Mutating a minibinder against a bacterial HicB-like antitoxin

The target is a bacterial protein containing a HicB-like antitoxin domain. All structures and binding effects described here are computed, and none has been measured.

Target sequence: MLYPIAISTGDGKHAWGVDIPDVPGCFSAGDNLNDAVAMASEAIKGHFEILAENGLPIPPAREVALHASNPKYAGCVWEAVEIIMSNAQR

Starting design: GKSKEEAVKEILEKLKKFESEKVKITYKNDNITVITADLNEELKKALKEAKTLLKKAMNEPGDRVVLVFADLRTGEGEREEFPLQEN

In silico complex, binder last:
Amino acid sequence: MLYPIAISTGDGKHAWGVDIPDVPGCFSAGDNLNDAVAMASEAIKGHFEILAENGLPIPPAREVALHASNPKYAGCVWEAVEIIMSNAQR
Amino acid sequence: GKSKEEAVKEILEKLKKFESEKVKITYKNDNITVITADLNEELKKALKEAKTLLKKAMNEPGDRVVLVFADLRTGEGEREEFPLQEN
């Protein structure tokens, strides 16, 4: 399942911040774009592992177009991360 | 004060006692991430102590650590970058 992530561009003083609109309360950050994507993938996987261990449903992913209209994400960089609940993700 | 590396190590040690099937703690690329199914008062206190340690330790140009937490049931969470930046 592909989850959209909203990435705030960092600079020398600020991290590249990541919001994950379809996964409430899940955030991450990274040192650059590629790192931000990797860190978001790991954060979502950890989030879903605990949901599964507690019998809670995995939130469904929605399309970027749905979220991109929200002014809260104006100017962000959009990426998508594929989440696989096993260690098979590479 | 404390170096970044010493502060991070101390924070991870303080948080490790909460690690369980309901609480996952990771540190990667200067990001301390805490994910929980139940954010109780003891864990809240530990996260507050972590913020205090980071504020005391992060005083050099180029130092940075991000503290991230998420509560799966309430949707509570935050991302806070240290040193604290106002701009």

The 87-residue binder lays four strands against the target. On the target's helical surface, binder Lys24, Ile35 and Leu72 gather around Ile50, while binder Lys28, Asn29 and Asn31 surround Met39. Along the target's strands, binder Val66 and Val68 meet Ala29 and Phe27, respectively. Binder Arg64 and Arg79 form salt bridges with target Asp31 and Asp19, and binder Glu81 reaches the target loop containing His14 and Ala15. Each step mutates the best design so far and is compared with it.

Step 1. Val68→Phe and Gly77→Ile enlarge two residues near target Phe27, which the valine rests against and the glycine only grazes. The variant ranks worse and cannot be placed reliably on the target. Crowding around Phe27 is plausible, though neither mutation can be blamed alone.

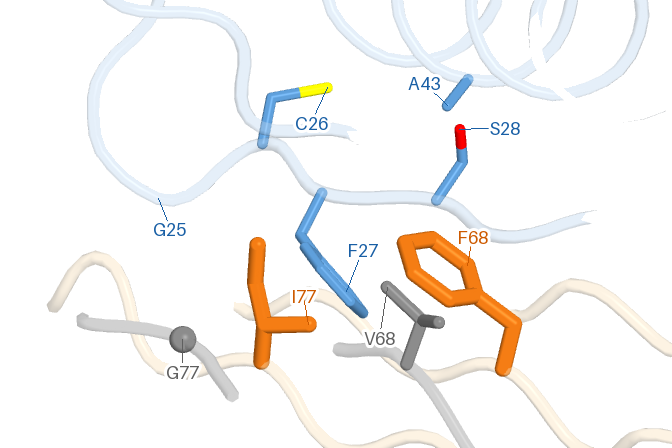
Val68→Phe and Gly77→Ile near target Gly25, Phe27 and Ala43, with old side chains gray, new ones orange and target residues blue. Throughout, dashed lines are the polar contacts of just the one model drawn; the description keeps to bonds found in a majority of the models.

Step 2. Ile35→Asn, Val66→Phe and Glu81→Leu come together. Ile35 lies against target Gly46, His47 and Ile50, Val66 touches target Ala29, and Glu81 contacts target His14 and hydrogen-bonds to the Ala15 backbone. Predicted binding is weaker, with no dependable binding geometry. Lost nonpolar contact, added bulk and a missing hydrogen bond could each contribute.

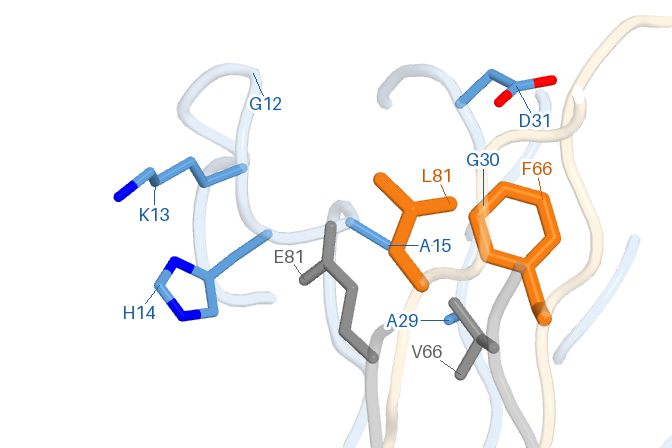
Val66→Phe and Glu81→Leu beside target His14, Ala15 and Ala29.

Step 3. Ile35→His alone changes the side chain that meets target Gly46, His47 and Ile50. It scores below the starting design, and its placement is uncertain. A glycine leaves a shallow hollow on a helix, which branched, nonpolar isoleucine probably fills better than a polar ring.

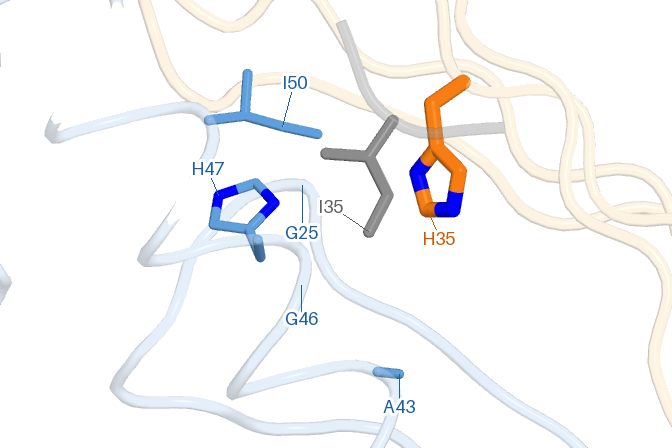
Ile35→His facing target Gly46, His47 and Ile50.

Step 4. Glu81→Val replaces the acidic residue at target His14 and Ala15. The mutation is predicted to be deleterious. Its new contacts are unresolved, but a valine side chain cannot hydrogen-bond to the Ala15 backbone, which may explain the loss.

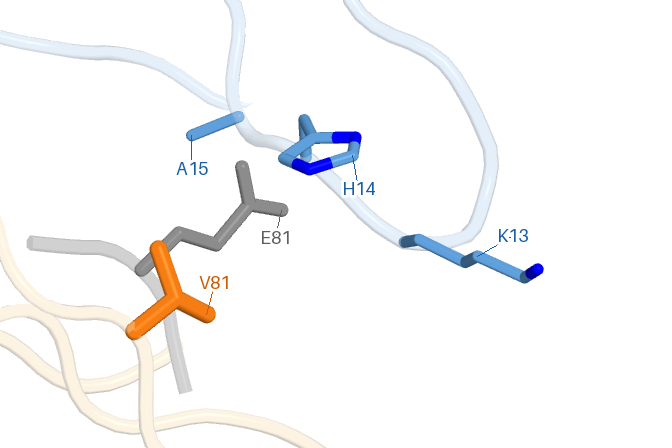
Glu81→Val next to target Lys13, His14 and Ala15.

Step 5. Phe69→Gln alters a third-strand residue that only brushes target Gly25 and Phe27. The predicted effect is positive, and Gln69 is carried forward. The glutamine itself hardly reaches Gly25, but binder Gly75 gains a backbone-to-backbone hydrogen bond with that target residue. The benefit may therefore be indirect, with the neighboring strand settling closer to the target.

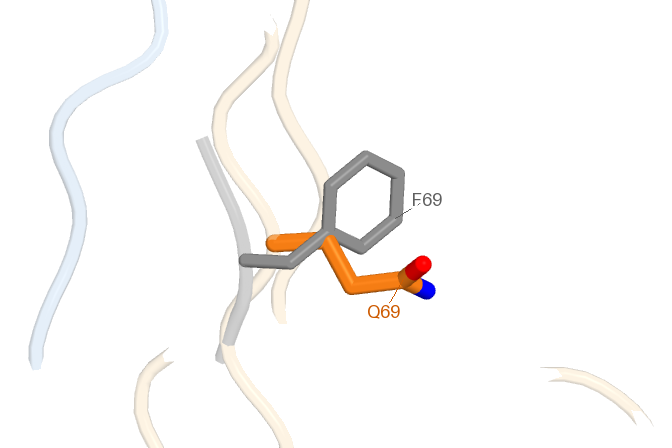
Phe69→Gln, with no target residue near enough to be drawn.

Step 6. Lys24→Leu changes a first-strand residue that now forms a salt bridge with target Glu49 and leans on Ile50. The variant scores far below the best design so far and has no reliable placement. Lysine probably suits this spot because it offers both a hydrocarbon stem and a charged tip, whereas leucine offers only hydrocarbon.

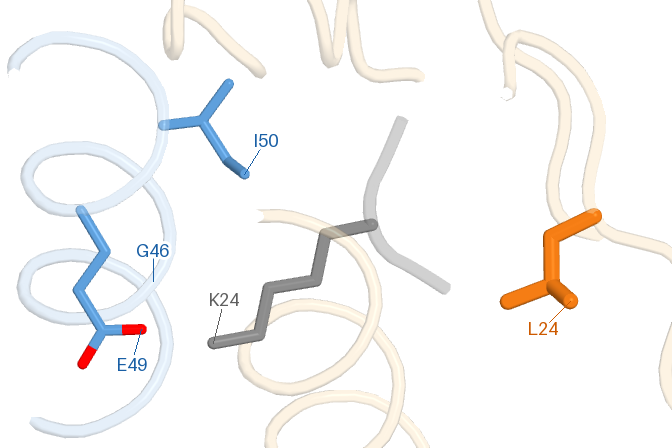
Lys24→Leu, laid onto the earlier design's pose, near target Gly46, Glu49 and Ile50.

Step 7. Val66→Met lengthens the third-strand side chain resting on target Ala29. This ranks worse. Methionine scarcely meets Ala29, and although binder Ala70 gains contact with target Gly25, binder Asn31 loses target Met39. Binder Gly75 and Arg79 also lose their hydrogen bonds to the target backbone, suggesting that the longer side chain shifts the sheet.

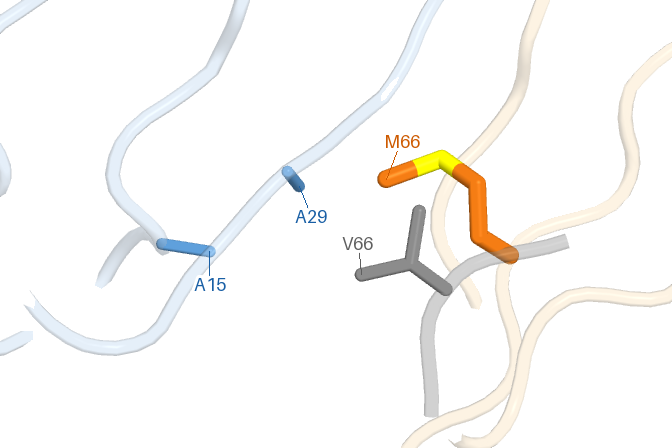
Val66→Met beside target Ala15 and Ala29.

Step 8. Arg64→Ala and Glu81→Gln accompany Val66→Met. Arg64 pairs with target Asp31 and touches Ala15, Glu81 holds the target's His14–Ala15 loop, and Val66 meets target Ala29. Predicted binding is far weaker, and no clear arrangement emerges. Removing a salt bridge probably compounds the cost already seen for methionine.

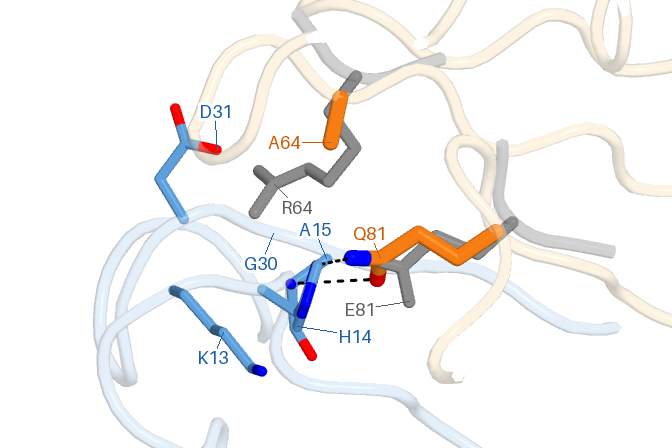
Glu81→Gln and Arg64→Ala near target His14, Ala15 and Asp31.

Step 9. Ile35→Leu moves a side-chain branch beside target Gly46, His47 and Ile50, while Gln85→Thr shortens a loop residue touching target Lys13 and His14. The predicted effect is strongly negative, leaving the binder's position in doubt. Exact shape may matter at position 35, but the shorter reach at position 85 could also be responsible.

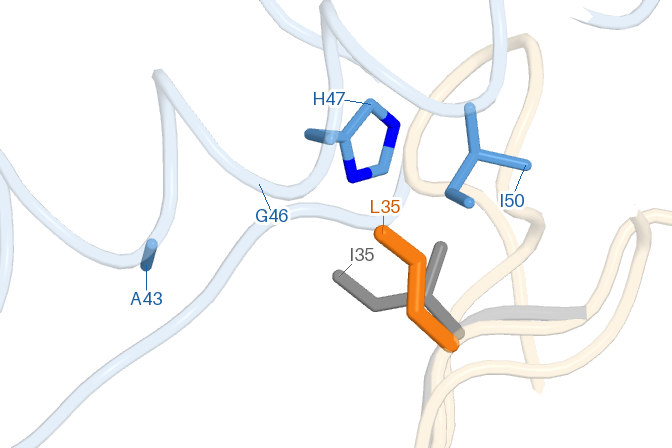
Ile35→Leu, overlaid on the earlier design's pose, with target Gly46, His47 and Ile50.

Step 10. Glu76→Tyr and Arg79→Asn both fall in the fourth strand. Glu76 only skims target Gly25, whereas Arg79 lies over target Gly17 and Phe27, hydrogen-bonds to the Val18 backbone and pairs with Asp19. The variant ranks far worse, without a trustworthy model of its contacts. Asparagine lacks arginine's reach and charge, making it the likelier cause.

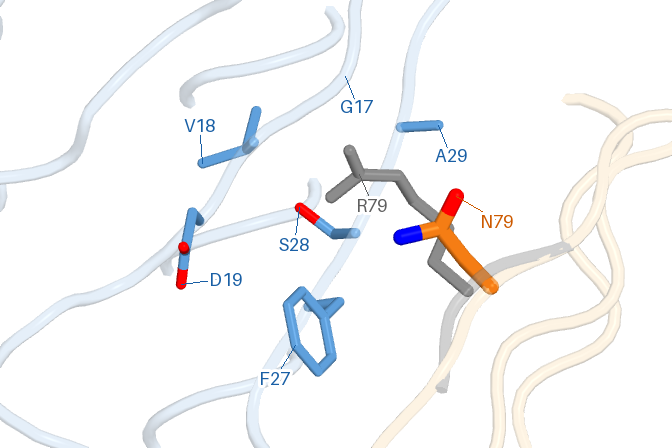
Arg79→Asn near target Gly17, Val18, Asp19 and Phe27.

Step 11. Lys24→Asn replaces the partner of target Glu49 and Ile50, and Gly77→Leu adds a side chain where glycine grazes target Gly25 and Phe27. Together they are predicted to be highly deleterious, and the complex is poorly defined. The lost charge echoes step 6 and the added bulk echoes step 1, so either may contribute.

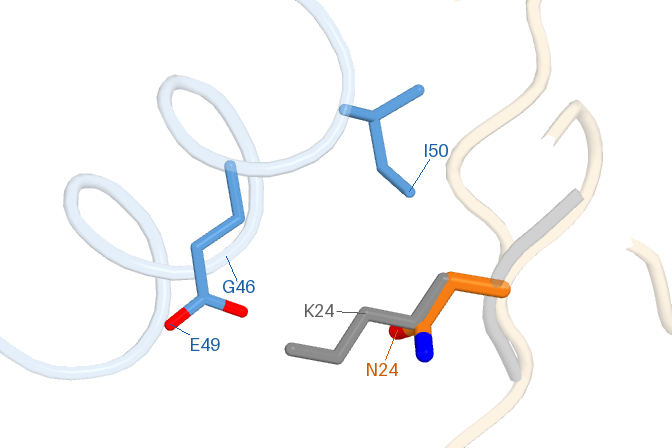
Lys24→Asn, placed on the earlier design's pose, beside target Glu49 and Ile50.

Step 12. Glu21→Asp shortens a loop residue whose backbone hydrogen-bonds to target Asn54. The mutation is predicted to be neutral and is not kept. The bond persists, presumably because it depends little on side-chain length.

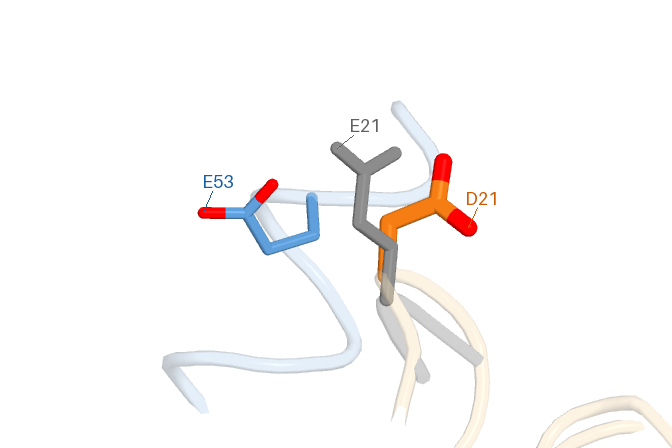
Glu21→Asp near target Glu53.

Step 13. Asn31→Val, Ala37→Asp and Leu72→Val are combined. Asn31 hydrogen-bonds to the backbone of target Ala29 and touches Met39, Ala37 just reaches target Asn54, and Leu72 sits against target His47, Ile50 and Leu51. The variant scores far above the best design so far, and all three mutations are carried forward. Val31 nestles against Ala29 and Met39, Asp37 contacts Ile50 and hydrogen-bonds to Asn54, and Val72 keeps leucine's partners. Binder Glu21 loses its bond to Asn54 and lies near target Glu53, which binder Lys22 now touches. A snugger nonpolar fit may explain the gain, but no single mutation can be credited.

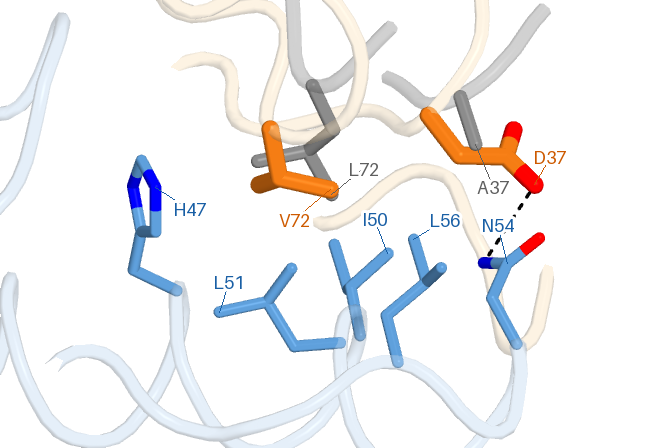
Leu72→Val and Ala37→Asp among target His47, Ile50, Leu51 and Asn54.

Step 14. Lys28→Trp, Gly77→Leu and Arg79→Ile introduce three hydrophobic side chains. Lys28 rests on target Met39, Gly77 lies lightly by target Gly25 and Phe27, and Arg79 engages target Gly17, Val18, Asp19 and Phe27. Predicted binding is much weaker, with no convincing fit. As in step 10, losing the arginine's polar bonds is a likely cost, possibly worsened by crowding.

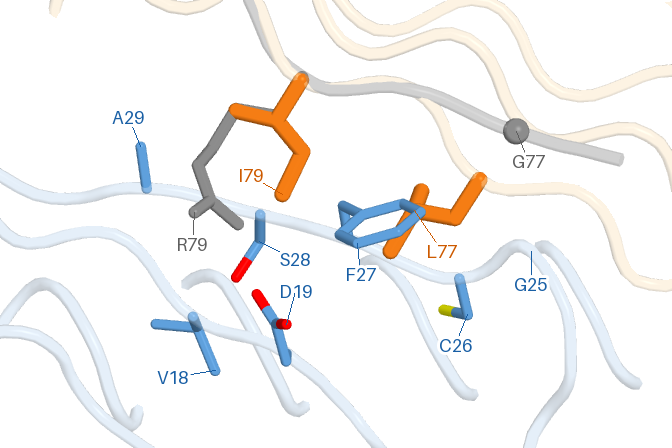
Arg79→Ile and Gly77→Leu, laid onto the earlier design's pose, near target Asp19, Gly25 and Phe27.

Step 15. Glu21→Gly removes a negative charge close to target Glu53. The variant ranks about the same, so Glu21 stays. Glycine makes only glancing contact with target Ile50 and Glu53, while binder Lys22 and Ile35 lose touch with target Glu53 and His47, respectively. Any relief from repulsion may be small or offset by these losses.

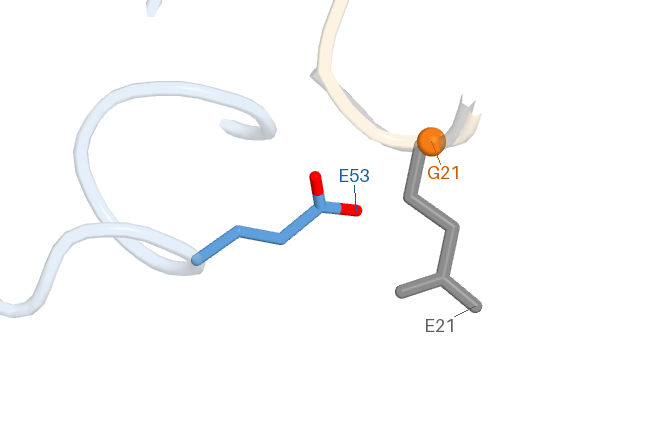
Glu21→Gly beside target Glu53.

Step 16. Arg64→Lys and Glu81→Phe change two residues at the target's His14–Ala15 loop. Arg64 touches both loop residues and pairs with target Asp31, while Glu81 hydrogen-bonds to His14 and the Ala15 backbone. The result ranks far worse. Lysine keeps the salt bridge and both new residues touch Ala15, but neither retains His14, and glutamate's hydrogen bonds disappear. Binder Asp30 also comes near the like-charged target Asp31. Preserving the salt bridge seems insufficient when the hold on the loop is weakened.

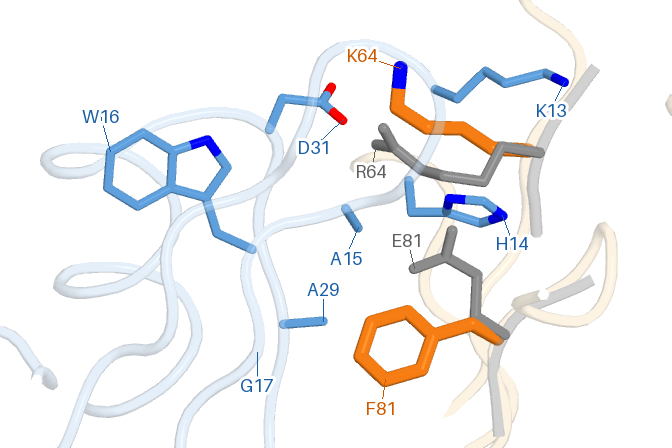
Arg64→Lys and Glu81→Phe around target His14, Ala15 and Asp31.

Step 17. Asp37→Ala restores the starting residue where aspartate contacts target Ile50 and hydrogen-bonds to Asn54, and Leu84→Tyr changes a loop residue with no steady target contact. Predicted binding is stronger, and both are kept. Ala37 touches Asn54, while Tyr84 finds no lasting partner. Binder Glu21 regains its backbone bond to Asn54 and is no longer close to target Glu53, and binder Arg64 gains a hydrogen bond to the backbone of target Lys13. These indirect adjustments may underlie the benefit, though the two mutations are not separated.

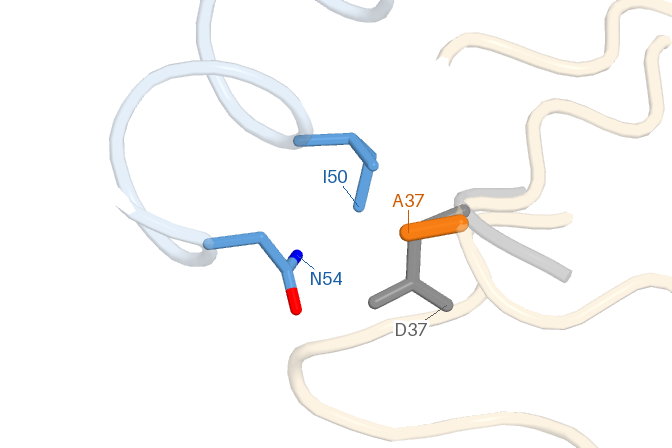
Asp37→Ala near target Ile50 and Asn54.

Step 18. Lys22→Met and Glu78→Met replace charged residues at the margins, the first skimming target Ile50 and Asn54 and the second target Phe27. The predicted effect is neutral, and neither is retained. Both methionines remain peripheral, probably burying too little surface to help. Binder Pro83 gains contact with target Lys13 as binder Arg64 loses its bond there.

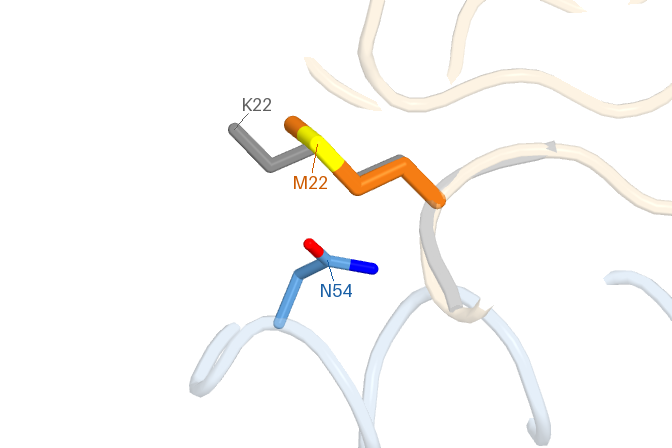
Lys22→Met beside target Asn54.

The best design overall comes from step 17. It carries Asn31→Val, Phe69→Gln, Leu72→Val and Leu84→Tyr, ranks far better than the start, and has a confidently predicted interface.

Final design: GKSKEEAVKEILEKLKKFESEKVKITYKNDVITVITADLNEELKKALKEAKTLLKKAMNEPGDRVVLVQADVRTGEGEREEFPYQEN

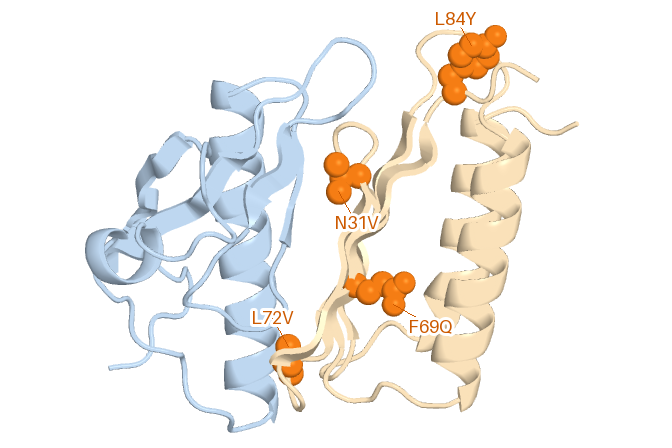
The whole final complex, with the target pale blue, the binder pale orange and side chains that differ from the start as orange spheres.

Against this target, the predictions favor a center of compact nonpolar side chains. Binder Ile35 and Val72 cover the target helix around His47 and Ile50, binder Val31 and Val66 meet target Ala29, with Val31 also reaching Met39, and binder Val68 lies against target Phe27. Glutamine is preferred to phenylalanine at binder position 69, possibly because it lets Gly75 bond to the target backbone.

Around that center, the predictions favor long charged residues with matching partners: binder Lys24 for target Glu49, binder Arg64 for target Asp31, binder Arg79 for target Asp19, and binder Glu81 for the target's His14–Ala15 loop. They disfavor hydrophobic replacements at binder positions 24 and 81, histidine at 35 and methionine at 66. Replacing Arg64 or Arg79 and adding bulk at 68 or 77 also look unfavorable, although that evidence comes only from combined mutations. Binder positions 21, 22 and 78 tolerate the substitutions tried, with little predicted gain or loss.